# Minibinder variants against a peptidase M23 domain-containing protein

The target is a peptidase M23 domain-containing protein.

Target sequence: MNTAKLTSPTGLGIRNDPAGSGNYGAPRGKRRHNGIDFLCTPGQTVRCPVALGRVIREARPYAHDFKYSGLVIQGKHLAIKIFYLDPWPGIIGTVVKRGDPIGIAQDIREKYNGSMEAHIHLAIFSFNPELILQKEI

Starting binder: MKYSEIEEEAKKNGLELKVVRKVGKNIFWIFRDKNGLYELIIENEDGELDVDKNFTKKELIEELKPLALYYDKEQVEKVIKEFEKVQ

Here is the predicted structure of the unmutated complex.
């Protein structure tokens, strides 16, 4: 269903570098990756990946480092958390549609000393299960 | 309850800690900013923060009340009661 589909917020692919794969479910030590890491060019416009949603609040990935930020966006069928962007001015509380600017990509490489490529992290934390409900035979 | 790294980072950003309490697996943080307005920050067990800003004291009390439906009611009520005492 198109309204439940996601698009890349950067227009770029999923990262795969020596620090790991950006694919959902990729190993992260004892945990699995809970979202998708899309490659980004730091400073690029980050765009809404859901068909329609309300920007609910700021979300930060690190309690110890407020430099890095992100957003919670609530759509009809899914809610997402998206990290490593500076929120667009005045965006909180607004309605956004697919492709609308929502922020400016940060450079997460500045935090990590290694081979991790710059990226935007996107996770779904709420999903309408009726969309994948199997019909009875 | 031991204060976490967030208190030090918040202080660097001009925020003054007013309330900190565990609510289930989360930690509720209430800070006062330089303008005398309040921020509610909910820290999850993974260390990610949900940030709601720019409340007056009265506004934040009203925002906290419905959270008792989604979080442990008694623990949310303790956050509210403690925040009500903040001057």

All structures and binding effects described here are computed, and none is measured.

## E to I at position 5, E to H at 9, L to T at 49, D to E at 50

The binder's first helix touches target H64 through E5, and H64, D65 and F66 through E9. On its fourth strand, L49 contacts target R60, A63 and F66, while D50 salt-bridges target K81. The variant is computed to be strongly unfavorable. No reliable pose emerges, and the four replacements cannot be judged separately.

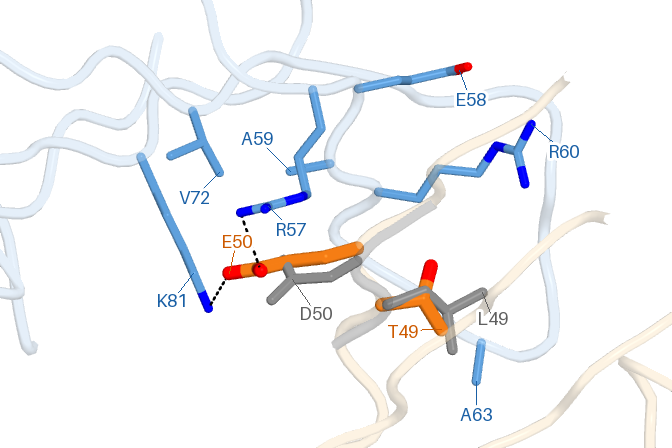
D to E at 50 and L to T at 49 near target R57, R60, A63 and K81, with old side chains gray, new ones orange and target residues blue. The close-ups each come from a single predicted structure, whose polar contacts are dashed; the description keeps to bonds found in a majority of the models.

## A to L at position 10

Binder A10 rests against target F66. Leucine here is computed to be very unfavorable and leaves the pose uncertain. There is probably too little room for it beside the ring.

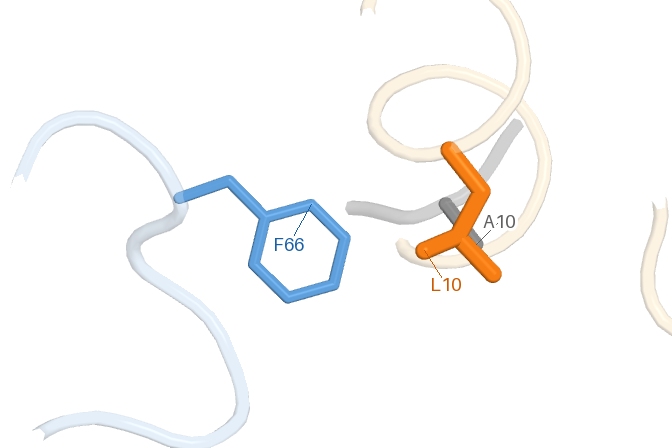
A to L at 10 beside target F66.

## E to V at position 9

Binder E9 hydrogen-bonds to target F66's backbone but sits near the like charge of D65. Valine comes out as strongly unfavorable, with no dependable pose. Losing glutamate's reach and hydrogen-bonding ability likely outweighs any relief from repulsion.

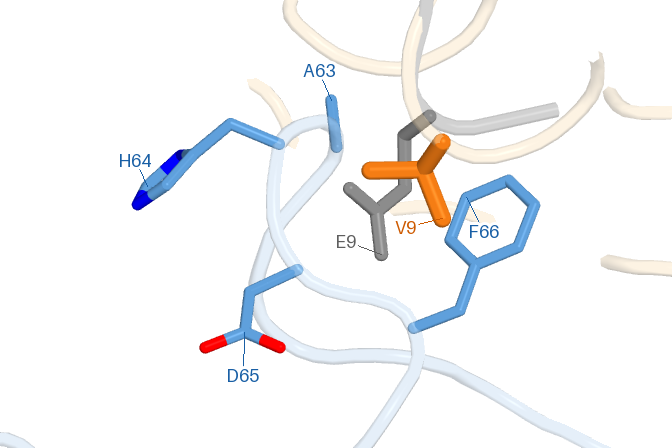
E to V at 9, overlaid on the parent pose near target H64, D65 and F66.

## E to K at position 43, G to K at 47, E to R at 48, L to T at 49

Binder E43 grazes target A63, G47 and L49 pair with the target backbone, and E48 salt-bridges target K81. The computed effect is heavily unfavorable, and the binder has no clear placement. Added positive charge may suit this lysine- and arginine-rich surface poorly.

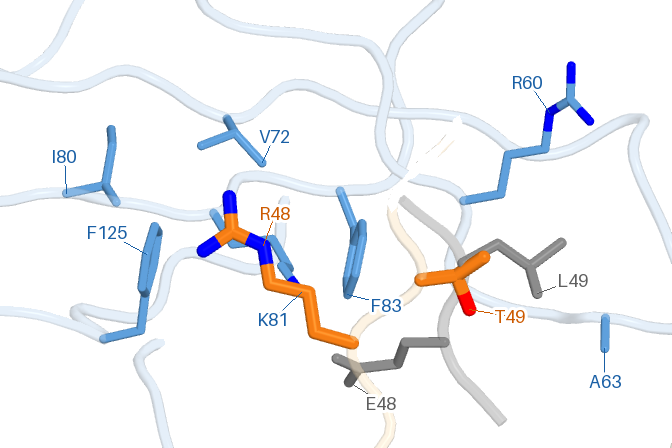
E to R at 48 and L to T at 49, overlaid on the parent pose near target R60, A63, K81 and F83.

## I to F at position 6

Binder I6 lies against target A63 and F66. Phenylalanine is computed to be highly unfavorable. The pose becomes unreliable, plausibly because the rigid ring crowds the target loop.

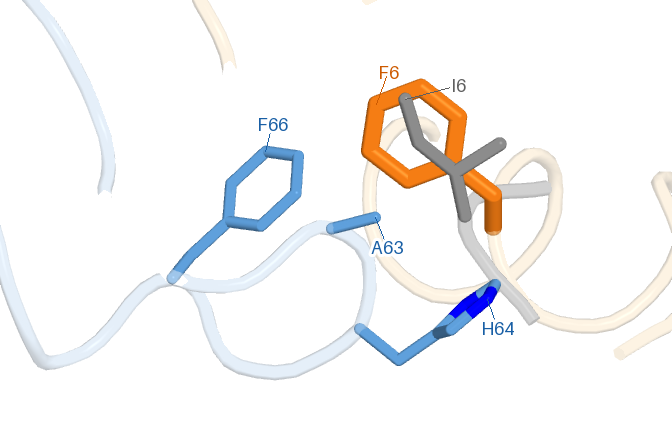
I to F at 6 near target A63, H64 and F66.

## I to T at position 6, A to Q at 10, E to L at 48, D to E at 52

Binder I6 and A10 both touch target F66, while E48 and D52 salt-bridge target K81 and R57, respectively. This combination is computed to be very unfavorable and yields no trustworthy pose. Crowding at 10 or the lost charge at 48 could contribute.

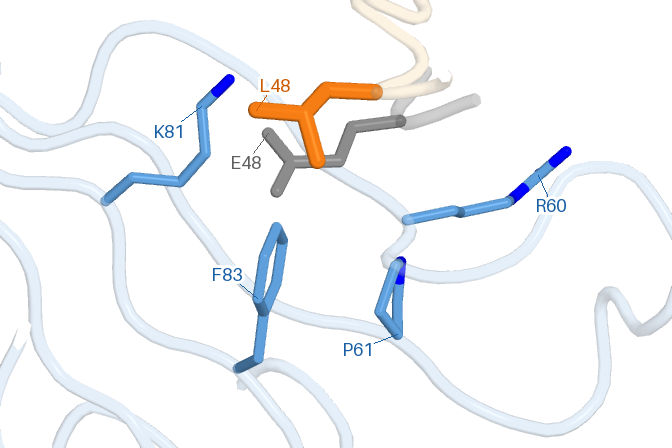
E to L at 48, overlaid on the parent pose near target P61, K81 and F83.

## E to K at position 5, E to Q at 9, L to F at 15, K to Q at 53

Binder E5 and E9 meet target H64, L15 brushes target F66, and K53 salt-bridges target E58. The prediction is strongly unfavorable. Without a credible pose, the cause stays open.

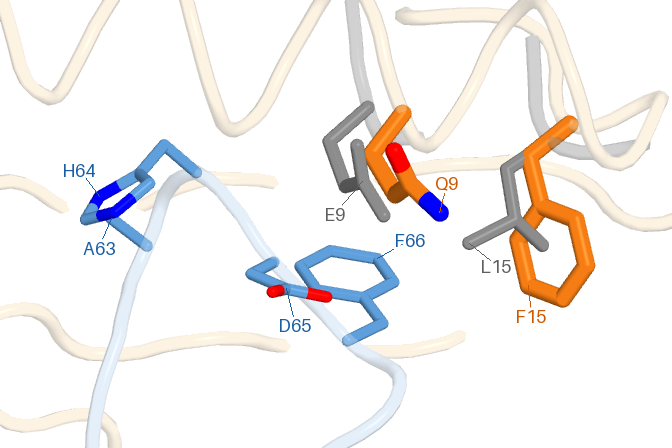
E to Q at 9 and L to F at 15, overlaid on the parent pose near target H64, D65 and F66.

## E to R at position 9, L to F at 15, E to N at 48, D to F at 52

Binder E9 and L15 border target F66, and E48 and D52 pair with target K81 and R57. Together the replacements are computed to be highly unfavorable, leaving the placement unresolved. Removing both salt-bridging acids is one possible cause.

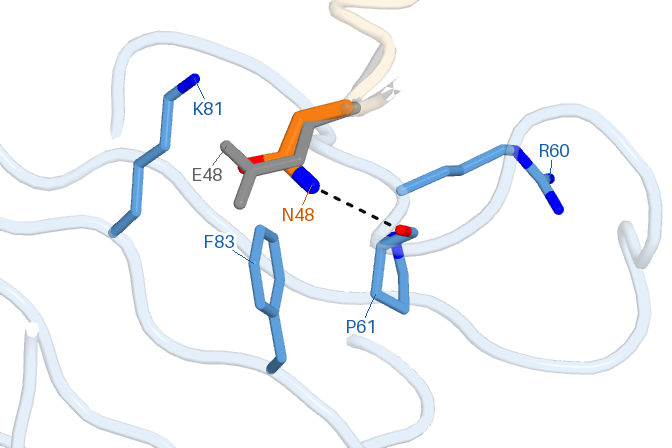
E to N at 48 near target P61, K81 and F83.

## V to E at position 51

Binder V51 pairs backbones with target E58 and leans on E58 and R60. Glutamate is computed to be very unfavorable, with no settled pose. It forms strands less readily than valine and may repel E58.

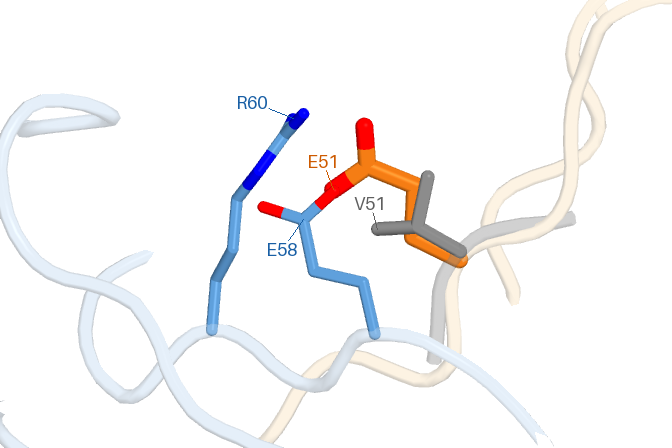
V to E at 51, overlaid on the parent pose beside target E58 and R60.

## I to M at position 41

Binder I41, on the third strand, only skims target R60 and F66. Methionine is computed to be strongly favorable, and this variant replaces the starting binder as the parent sequence. M41 settles against F66, and binder E43 gains firmer contact with target A63. The longer, flexible side chain probably fills a gap that isoleucine cannot reach.

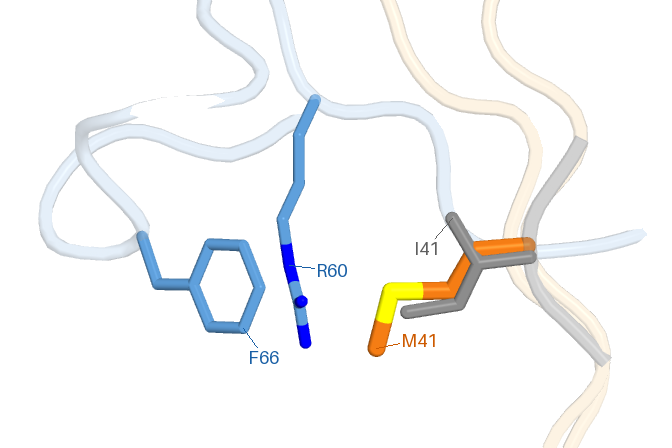
I to M at 41 near target R60 and F66.

## A to S at position 10

Binder A10 still presses its methyl group against target F66. For serine, the computed result is heavily unfavorable. S10 hardly reaches the ring, suggesting that this spot needs to be nonpolar as well as small.

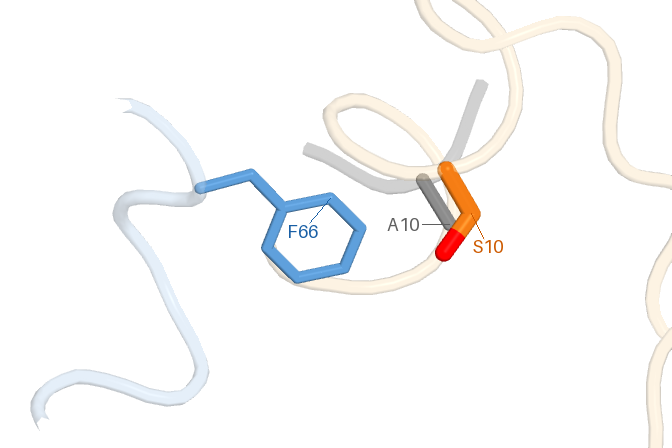
A to S at 10 beside target F66.

## E to D at position 9, E to R at 48, L to Q at 49, D to E at 50

Binder E9 and L49 contact target F66, while E48 and D50 both salt-bridge target K81. The set is computed to be strongly unfavorable, and no convincing pose remains. Arginine facing K81, or polar glutamine beside F66, may be responsible.

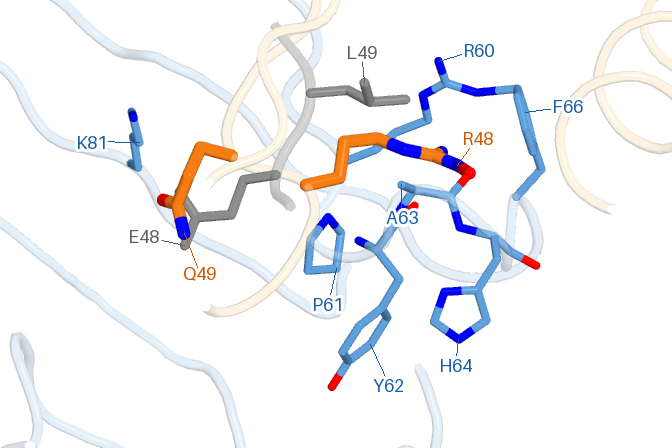
E to R at 48 and L to Q at 49 near target R60, A63, F66 and K81.

## I to L at position 6, E to Q at 43, L to P at 49, V to I at 51

Binder I6 and E43 touch target A63, and L49 and V51 pair backbones with target R60 and E58. The outcome is computed to be very unfavorable. The binder shifts: I51 takes over the pairing with R60, L6 moves to target H64, and binder E9 loses its hydrogen bond. Proline lacks a backbone NH, so it may force the strand out of register.

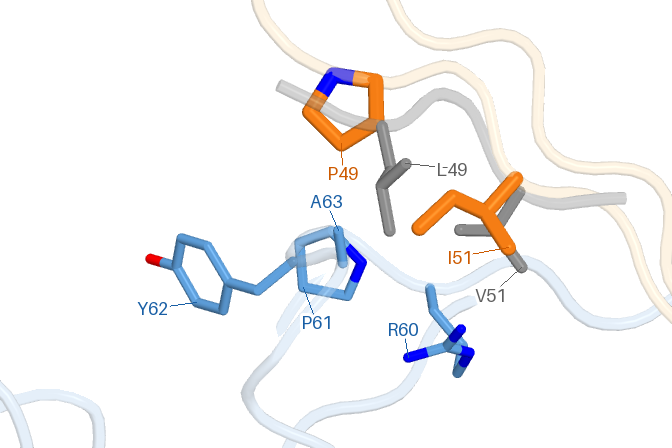
V to I at 51 and L to P at 49 near target R60, Y62 and A63, with the old binder overlaid on the new pose.

## I to T at position 6, E to Q at 43, D to E at 50, E to K at 84

Binder I6 and E43 contact target A63, D50 touches target R57 and salt-bridges K81, and E84 has no lasting target contact. This variant is computed to be favorable and becomes the parent sequence.

T6 hydrogen-bonds to A63's backbone, Q43 keeps its A63 contact, and K84 remains unengaged. E50 salt-bridges both R57 and K81 and reaches target V72, probably thanks to its extra methylene. No single replacement can be credited, and T6, Q43 and E50 each appeared earlier in unfavorable combinations.

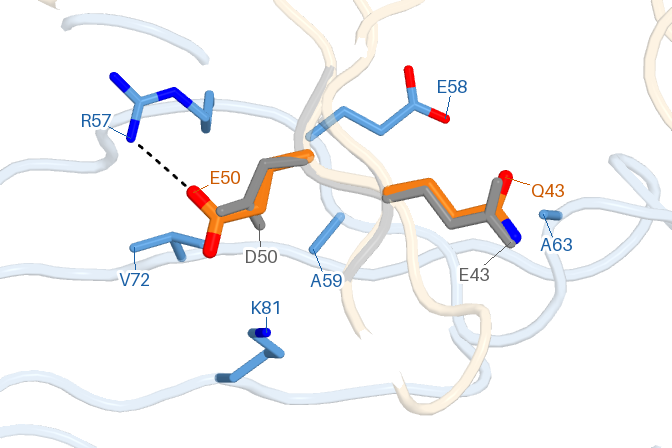
D to E at 50 and E to Q at 43 near target R57, A63, V72 and K81.

## N to L at position 44

Binder N44 makes only glancing contact with target K81. Leucine is computed to be unfavorable. Its own contact is just as faint, but binder D46 loses its salt bridge to target R31, and binder E50 leaves target V72. Asparagine may help shape the turn carrying D46.

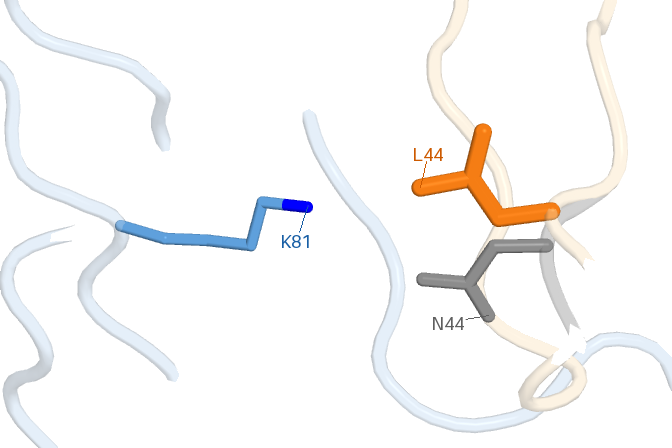
N to L at 44 near target K81.

## E to R at position 9, A to L at 10, L to P at 49, E to D at 50

Binder E9, A10 and L49 surround target F66, and E50 bridges target R57 and K81. Computation rates this variant strongly unfavorable. The pose shifts, with R9 touching only target H64, L10 meeting H64 and F66, and P49 pairing with target A63. D50 keeps K81 but loses R57, and binder M41 leaves F66. Proline and crowding at 10 are plausible causes.

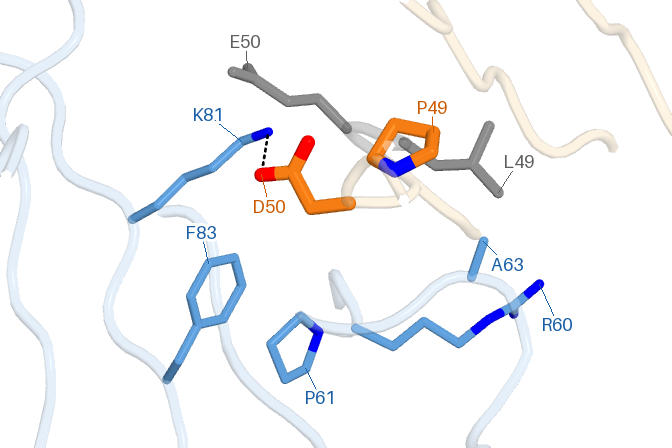
E to D at 50 and L to P at 49 near target P61, A63, K81 and F83, with the old binder overlaid on the new pose.

## The final design

The best design carries I to T at position 6, I to M at 41, E to Q at 43, D to E at 50 and E to K at 84. It is computed to be far more favorable than the starting binder, with a confidently modelled interface.

Final binder: MKYSETEEEAKKNGLELKVVRKVGKNIFWIFRDKNGLYELMIQNEDGELEVDKNFTKKELIEELKPLALYYDKEQVEKVIKEFKKVQ

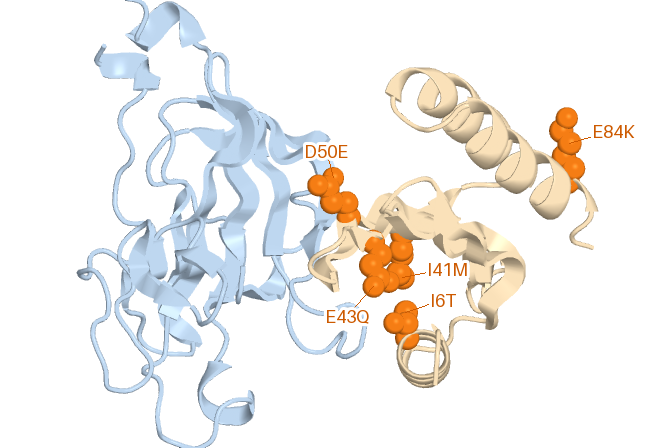
The whole complex, with the target pale blue, the binder pale orange and the replaced side chains as orange spheres.

## What the predictions favor

The predictions favor a binder strand whose G47, L49 and V51 pair with the backbone of target A63, R60 and E58. Along it, acids at binder positions 46, 48, 50 and 52 meet target R31, K81 and R57, and binder K53 meets target E58.

Target F66 appears to want closely fitted nonpolar neighbors: binder A10, L49 and especially M41, the only replacement favorable on its own. Binder E9 and T6 add hydrogen bonds to the backbone of that target loop.

The predictions argue against an aromatic ring at binder position 6, valine at 9, bulk or polarity at 10, leucine at 44 and glutamate at 51. Replacing E48 or L49, including with proline at 49, also looks risky, though that evidence comes only from combined replacements.